# Replacements in a nanobody against a Flavobacterium DUF6438 protein

The target is a DUF6438 domain-containing protein from Flavobacterium.

Target sequence: MRKAILLIIITQFLANCSSGKINSRFEKMIFHTSKCFGTCPEYHLELNQNKKIKLYIEKAYQNYKIDSTRIGFYRGKLDKETYNEFLSILEKIDLEKSGTKAPPVEPNTITLSEGSQLTLILYIDNKRKPMRYIYPAGLMQDLMAFLYKISKDKSLTKVNEKLEIESLN

Starting nanobody, numbered sequentially along the chain: QVQLVESGGGLVQAGGSLRLSCAASGSNFEDYSPGWYRQAPGKQRELVAAINNLGEIKYADSVKGRFTISRDNAKNTVYLQMNSLKPGDTAVYYCNLLLNDELLLEQYWGQGTQVTVSS

Modelled complex:
Amino acid sequence: MRKAILLIIITQFLANCSSGKINSRFEKMIFHTSKCFGTCPEYHLELNQNKKIKLYIEKAYQNYKIDSTRIGFYRGKLDKETYNEFLSILEKIDLEKSGTKAPPVEPNTITLSEGSQLTLILYIDNKRKPMRYIYPAGLMQDLMAFLYKISKDKSLTKVNEKLEIESLN
Amino acid sequence: QVQLVESGGGLVQAGGSLRLSCAASGSNFEDYSPGWYRQAPGKQRELVAAINNLGEIKYADSVKGRFTISRDNAKNTVYLQMNSLKPGDTAVYYCNLLLNDELLLEQYWGQGTQVTVSS
């Protein structure tokens, strides 16, 4: 009876270690976009588990023209609905295990030289997962489209201080 | 529907000149980044020259100082002036229109025009 109870408890703990809800497993995400041969903005964003945003806009565009008024550092906080939308996207990626594999080796050299390089640094399950893409597909495109959207979130307020945002070296 | 009409290819002796033109229709041309690419037999297609919607220009190292790309937004046309042509410039030359903005990538290709440089 004692051994059977102990085995059940151990089995329940092992089953629960990797099945926690996404909001308790997520710590933060960093998003970087590079220049391209075109009108690709250069955003540097951190979103954390407290729904807080740090953003550095290095280059921005409006209607295919440079928008220097957006350049600078910003702080913000997502509302609950928008943050839960983010977590829903992240949960779909985690369930399909697409976020655990290296991104596909992408395309002929012509397209690669013209595209923006997109970098994610995901802190989840006490692990740091860096990922890089040019022209992401599927659920990863949905995530990056969402990250572009929140780089324009209405909660963002320009600040006069330089903000520290992690980069890949 | 975007359509690209290329012209100006042909046979020329080494040291000669050609001017390629590519007229675009069915798009807001000024938002696009047109360019010229070339492909010789047995080789991969390579960038020759491109000019983006902000006026920035790229050239392949092999053509710098000899080729000049330009655009006329009023005529929806991109040009490649090719001077001091060498036999190594022999290839099919393709016009390309690129729209590159955040996650948006649209590309359109011409059918190509042959350039042959005889020695």
């Amino acid at each position: 009876m004692r051994k059977a109870i102990l085995l059940i408890i151990i089995t329940q703990f092992l089953a629960n270690c990797s099945s926690g809800k996404i909001n308790s497993r997520f710590e933060k995400m960093i998003f970087h976009t590079s220049k391209c041969f075109g009108t690709c903005p250069e955003y540097h964003l951190e979103l954390n588990q407290n729904k807080k945003i740090k953003l550095y806009i290095e280059k921005a565009y409006q209607n295919y023209k440079i928008d220097s008024t957006r350049i600078g550092f910003y702080r913000g906080k997502l509302d609950k609905e928008t943050y839960n939308e983010f977590l829903s996207i992240l949960e779909k990626i985690d369930l399909e295990k697409s976020g655990t594999k290296a991104p596909p080796v992408e395309p002929n050299t012509i397209t690669l030289s013209e595209g923006s390089q997109l970098t994610l640094i995901l802190y989840i399950d006490n692990k740091r997962k860096p990922m890089r893409y040019i022209y992401p597909a599927g659920l990863m495109q949905d995530l990056m489209a969402f990250l572009y959207k929140i780089s324009k979130d209405k909660s963002l307020t320009k600040v006069n201080e330089k903000l520290e945002i992690e980069s890949l070296n | 529907q975007v359509q690209l009409v290329e012209s100006g290819g042909g046979l020329v002796q080494a040291g000669g000149s050609l001017r390629l033109s590519c007229a675009a229709s069915g798009s807001n041309f000024e938002d696009y980044s047109p360019g010229w690419y070339r492909q010789a037999p047995g080789k991969q297609r390579e960038l020759v020259a491109a000019i983006n919607n902000l006026g920035e220009i790229k050239y392949a190292d092999s053509v710098k100082g000899r080729f000049t790309i330009s655009r006329d937004n009023a005529k929806n046309t991109v040009y490649l002036q090719m001077n001091s042509l060498k036999p190594g410039d022999t290839a099919v030359y393709y016009c390309n229109l690129l729209l590159n903005d955040e996650l948006l990538l649209e590309q359109y290709w011409g059918q190509g025009t042959q350039v042959t440089v005889s020695s």

All structures and effects on binding described here are computed, and none has been tested experimentally.

## Step 1: D31I

With the starting nanobody as the reference, D31I is predicted to raise affinity for the target. This CDR1 position lies against the target's Y64 both before and after the replacement. The partner stays the same, so the gain probably comes from chemistry: an aliphatic side chain suits an aromatic ring better than a carboxylate, which is costly to shield from water. The I31 design becomes the reference.

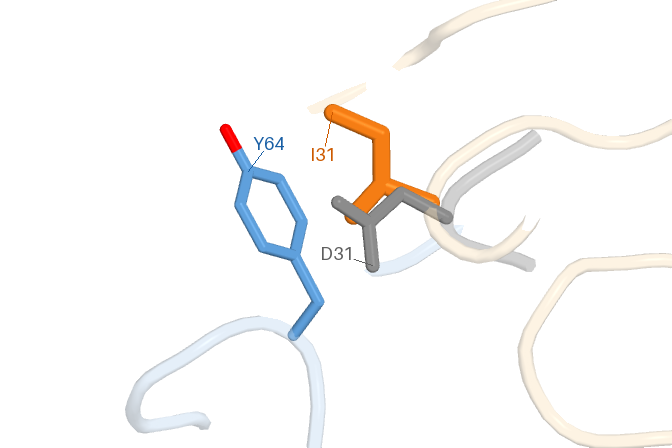
D31I beside the target's Y64, with the old side chain in gray, the new one in orange and target residues in blue. Only one of the repeated predictions is pictured each time, with dashes for its possible hydrogen bonds; the discussion ignores those that don't recur across predictions.

## Step 2: N100Q/Q107E

What N100Q/Q107E produces is tighter predicted binding. In CDR3, Q100 keeps the asparagine's contact with the target's C36, its main-chain hydrogen bond with T39 and its hydrogen bond to Y135, but gives up one to the E114 backbone. E107 grazes the target's T111, where the glutamine had no stable partner. Over in CDR2, the binder's N53 gains a hydrogen bond to the backbone of target Y64.

These new contacts may outweigh the lost bond, though we cannot divide the credit between the replacements. Both go into the reference.

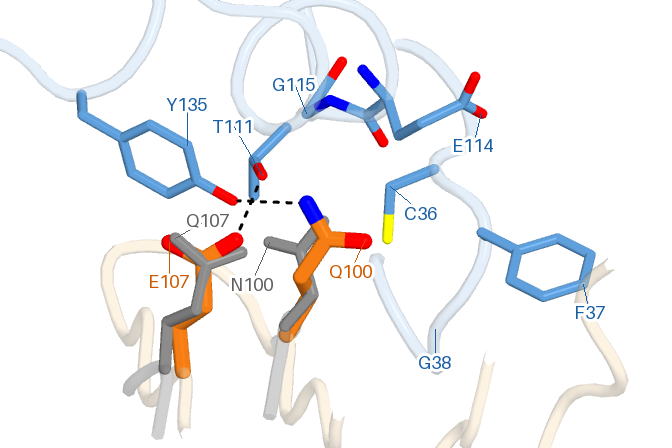
N100Q/Q107E with target residues C36, T111, E114 and Y135.

## Step 3: I31F/E107P

Against the target, I31F/E107P makes for a worse binder in the model. F31 still meets the target's Y64, while P107 loses the light touch on T111, which the binder's framework Y37 now contacts. Proline may constrain the base of CDR3, or phenylalanine may fit less well than isoleucine; the pair does not tell us which. The reference keeps I31 and E107.

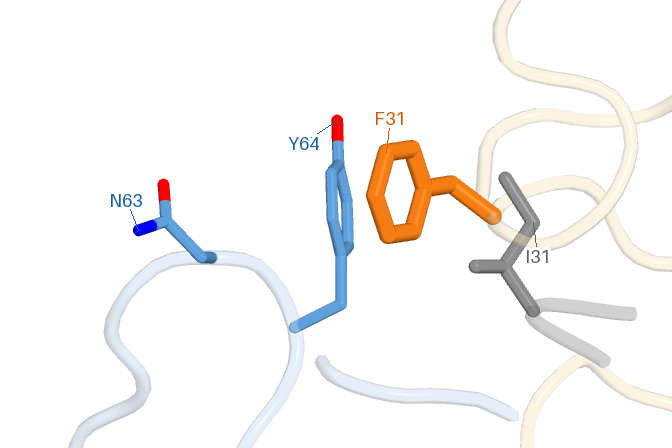
I31F next to the target's N63 and Y64.

## Step 4: E56D/Q100F

Relative to the reference, E56D/Q100F lowers predicted affinity. D56, in CDR2, sits more firmly against the target's F37 than the glutamate did. F100 spreads over target C36, C40, E114 and G115 and retains a backbone hydrogen bond to T39, but cannot make the glutamine's bond to Y135.

The surroundings shift too. Binder Y37 and L98 engage the target's E114, and L104 settles against Y135, while binder S33, L54 and D101 lose target F37, Y61 and Y64, respectively. The bulky ring may be reseating the nanobody, although D56 could contribute. Neither replacement is kept.

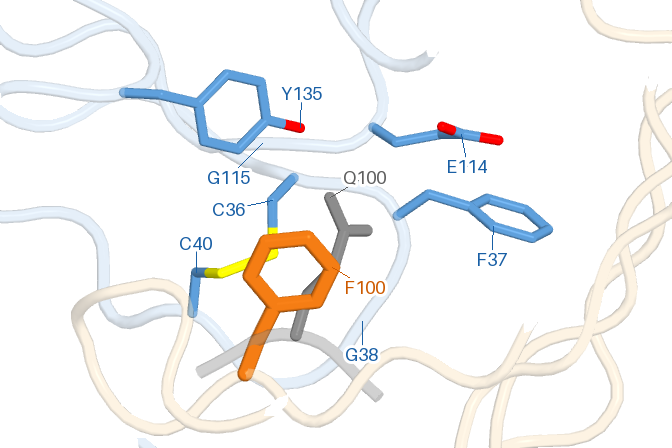
Q100F among target residues C36, C40, E114, G115 and Y135.

## Step 5: S33F/A50L

The modeled result of S33F/A50L is weaker binding. Serine 33 in CDR1 and alanine 50 in CDR2 both lie against the target's F37. Their larger replacements keep that contact and F33 also reaches target G38, but binder L54 comes away from target Y61. Enlarging both at once plausibly crowds the space around F37, so the small residues stay.

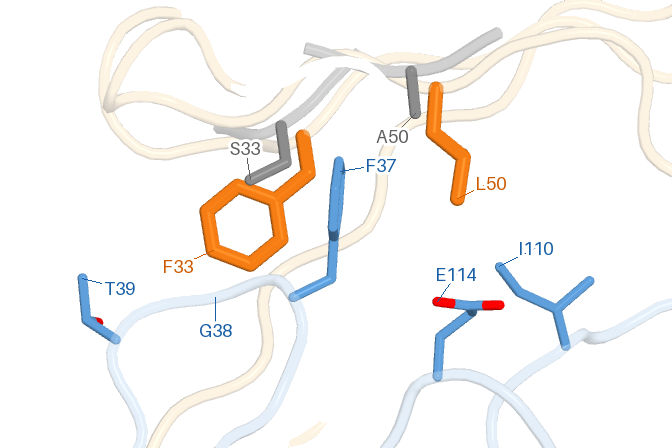
S33F/A50L around the target's F37 and G38.

## Step 6: L104W

L104W makes for an essentially unchanged binder in the prediction. The CDR3 leucine only brushes the target's Y64 and Y135, and tryptophan brushes Y135 alone. The big ring finds no surface to bury itself against, which may be why it adds nothing. The reference stands.

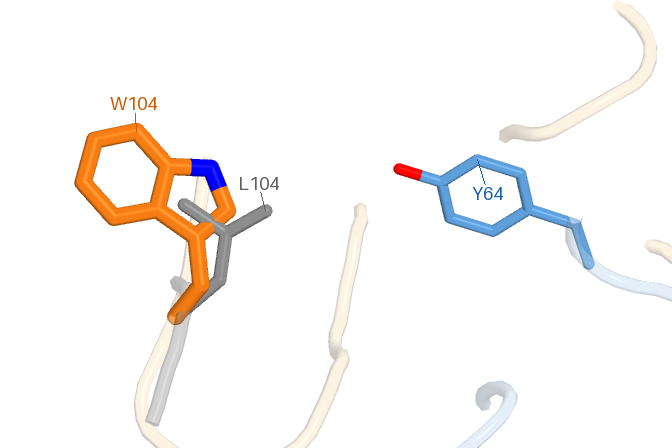
L104W near the target's Y64.

## Step 7: D101N

With the reference as the baseline, D101N is expected to lower affinity. The CDR3 aspartate rests against the target's Y64, whereas asparagine makes only glancing contacts with T39, C40, Y64 and Y135. The two side chains are nearly the same shape, yet the amide seems to sit more loosely, and the contacts do not show why. D101 is retained.

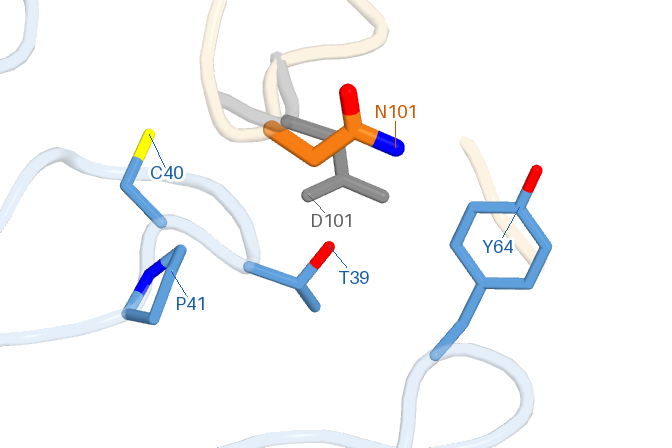
D101N with target residues T39, C40, P41 and Y64.

## Step 8: L99M

What L99M produces is weaker computed binding. Leucine at this CDR3 position leans on the target's Y64. Methionine holds no lasting contact, and the binder's D101 loses Y64 as well. Hydrophobicity alone is evidently insufficient: the branched, less flexible leucine probably helps hold this part of the loop against the ring. L99 stays.

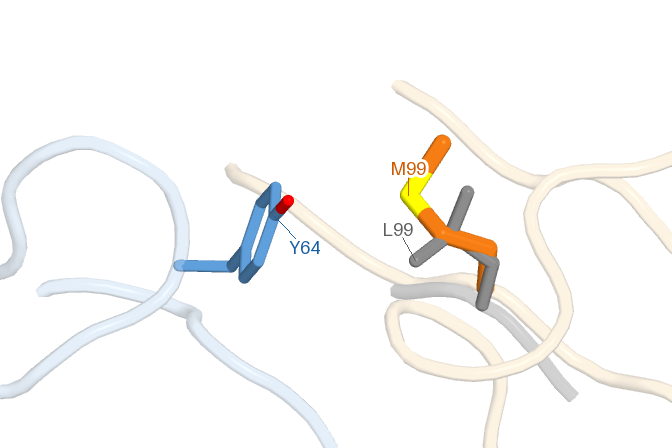
L99M beside the target's Y64.

## Step 9: L54Y/L103S

L54Y/L103S makes for a much worse binder, as modeled. In CDR2, Y54 trades the leucine's contact with target Y61 for a hydrogen bond to the backbone of G38. In CDR3, L103 nestles among the target's P136 and the helical residues M144, A145 and Y148, and serine loses them all. Vacating that hydrophobic patch is a likely cause, though the tyrosine may add to the damage. Both replacements are dropped.

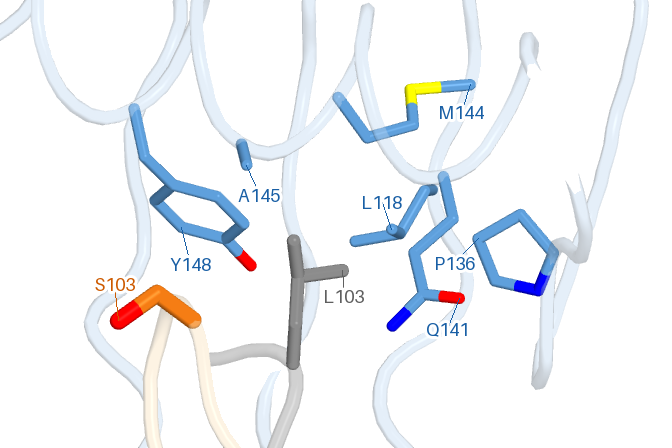
L103S facing the target's P136, M144, A145 and Y148.

## Step 10: L103S/L105E

Compared with the reference, L103S/L105E reduces predicted affinity. S103 again leaves the hydrophobic patch empty, while E105 keeps the leucine's contact with target Y135 but brings a charge to it. Binder Y37 and L98 pick up the target's L112, Q100 gains a hydrogen bond to the G38 backbone, and L54 loses target Y61.

The new contacts do not rescue the design. Two losses sharing L103S point toward that leucine, although neither isolates it. The reference is unchanged.

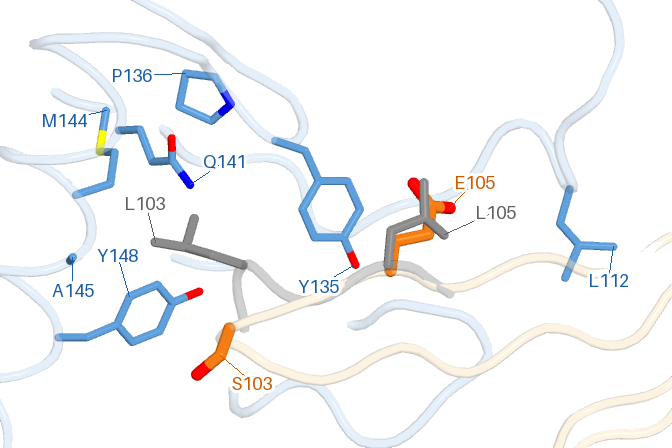
L103S/L105E with target residues Y135, P136, M144, A145 and Y148.

## Step 11: Q100F

On its own, Q100F gives weaker predicted binding. As in step 4, the ring touches target C36, C40, E114 and G115 and the backbone bond to T39 survives, but the bond to Y135 goes. Binder Y37 and L98 again engage target E114. Meanwhile binder S33 loses target F37, N53 its bond to the Y64 backbone, and L105 its contact with Y135.

So phenylalanine is unfavorable even without E56D, apparently because its broader footprint disturbs contacts in all three CDRs. Q100 stays.

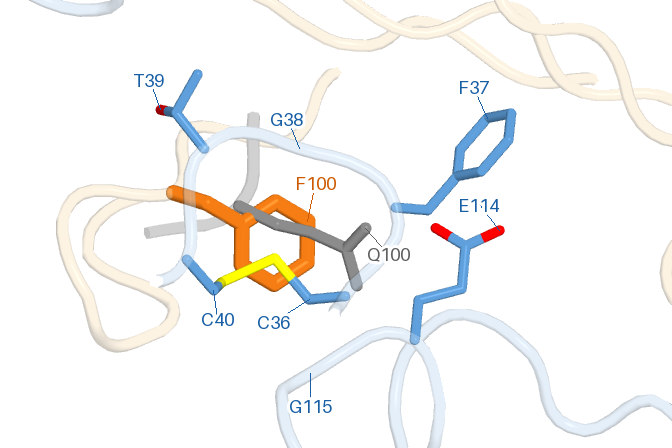
Q100F among the target's C36, T39, C40, E114 and G115.

## Step 12: L105F

Against the target, L105F leaves the modeled binder about as good as before. Either side chain lies against the target's Y135, and the ring gains no further partner. An aromatic seems to offer nothing here beyond what leucine supplies, and the reference keeps L105.

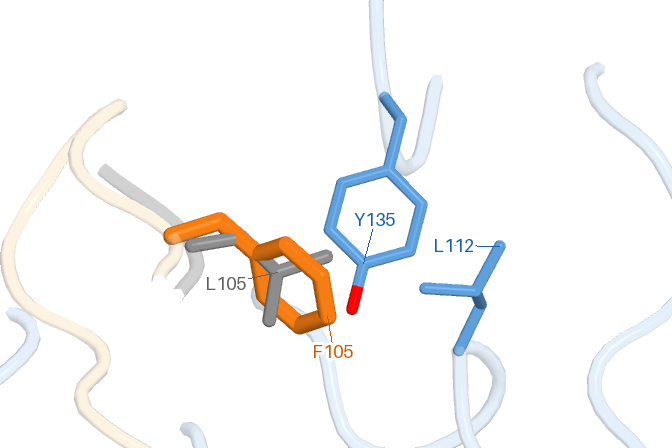
L105F near the target's L112 and Y135.

## Step 13: S33Q

S33Q keeps predicted affinity near the baseline. Glutamine preserves the serine's contact with target F37 and extends to G38, as phenylalanine did in step 5. Position 33 can therefore take a longer, flexible side chain while A50 remains small, but reaching G38 brings no evident benefit. S33 is retained.

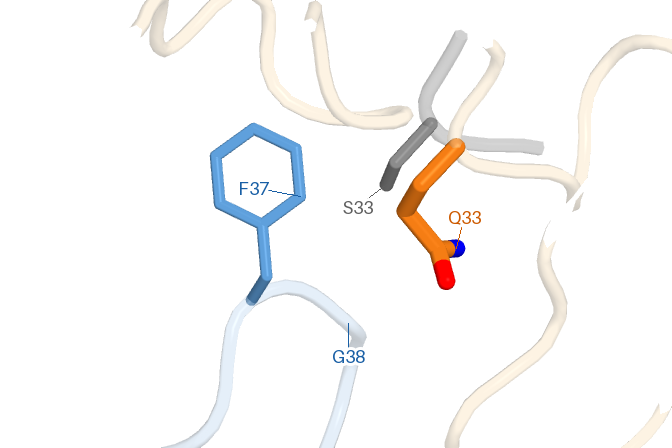
S33Q beside the target's F37 and G38.

## Step 14: D101H/L104Q

What D101H/L104Q produces is tighter binding in the model. H101 holds the aspartate's place against target Y64 and adds hydrogen bonds to both the backbone and side chain of T39. Q104 turns the leucine's glancing contacts into a hydrogen bond to Y64. Binder L54 loses target Y61, so that contact is not a requirement for improvement.

Unlike N101, histidine combines ring contact with well-placed polar groups, and unlike W104, glutamine finds a hydrogen-bond partner. Either or both could account for the gain, and they enter the reference together.

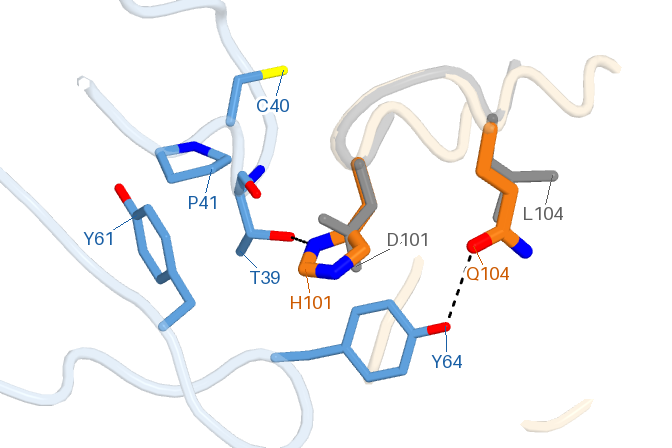
D101H/L104Q with target residues T39, Y61 and Y64.

## Step 15: L54F

L54F makes for much the same binder by prediction. In this reference L54 rests on the target's I66, and phenylalanine keeps that contact while adding T39 and Y61. The contacts do not explain why the wider coverage brings no gain. L54 stays.

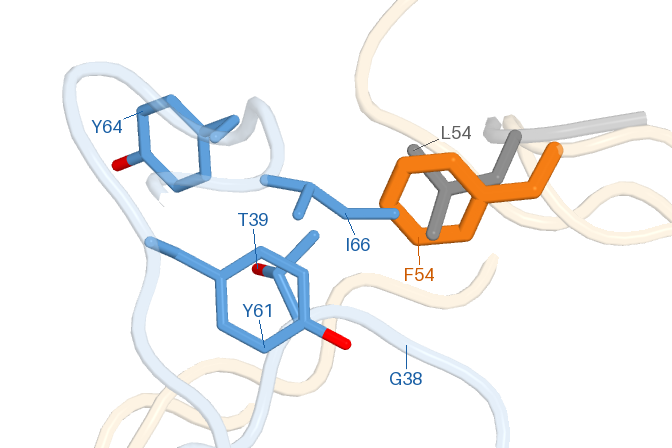
L54F among the target's T39, Y61 and I66.

## Step 16: L98P/L103V

Against the reference, L98P/L103V is predicted to lower affinity. P98 loses the leucine's contact with target T111 and may also distort CDR3. V103 still touches target A145 and Y148 but falls short of P136 and M144, suggesting that the patch needs length as well as hydrophobicity. A hydrogen bond to the target's F37 backbone also passes from binder N52 to S33. Either replacement could be responsible, and neither is kept.

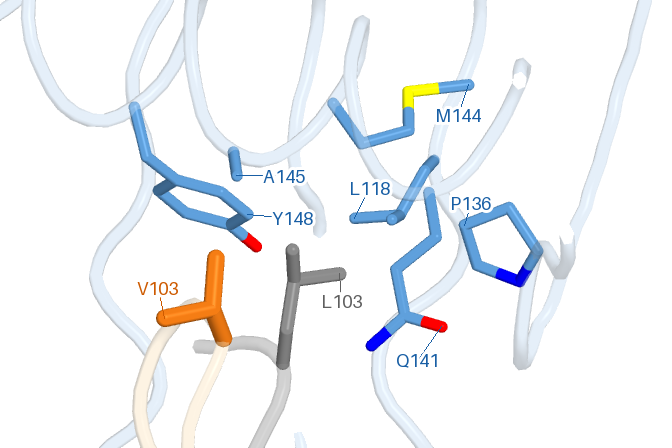
L103V facing target residues P136, M144, A145 and Y148.

## The resulting design

The best design is the reference from step 14, carrying D31I/N100Q/D101H/L104Q/Q107E. Its interface is modeled with confidence, and it is predicted to bind far better than the starting nanobody.

Final sequence: QVQLVESGGGLVQAGGSLRLSCAASGSNFEIYSPGWYRQAPGKQRELVAAINNLGEIKYADSVKGRFTISRDNAKNTVYLQMNSLKPGDTAVYYCNLLLQHELQLEEYWGQGTQVTVSS

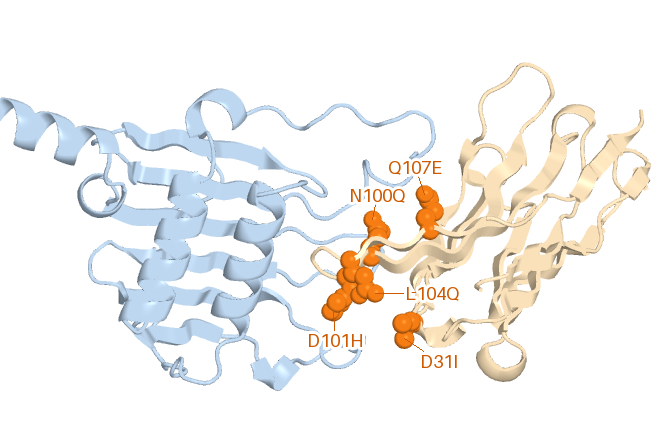
The final complex, with the target in pale blue, the binder in pale orange and the side chains that differ from the start as orange spheres.

## What this target wants from a binder

The predictions favor an interface carried largely by CDR3. Binder L103 fills the target patch formed by P136, M144, A145 and Y148, and every design that shortens it fares worse, though always with a second replacement present. Next to it, binder E102 keeps a salt bridge to target K152, a pairing these steps never vary.

Around the target's Y64, the models prefer branched aliphatic side chains, I31 and L99, together with the hydrogen-bonding pair H101 and Q104. Binder Q100 ties the loop to target T39 and Y135, and E107, introduced with it, ends up hydrogen-bonded to T111. The target's F37 is well served by binder S33, A50, N52 and K58, the last also forming a salt bridge with target E114.

The predictions argue against F100, M99 and N101, and against enlarging positions 33 and 50 together. Prolines at 98 and 107 are suspect, though neither is tested alone. Extra bulk is tolerated as Q33, F54, W104 or F105 but gains nothing. Overall, the models favor side chains that fit their hydrophobic partners and make specific hydrogen bonds over those that merely touch more of the target.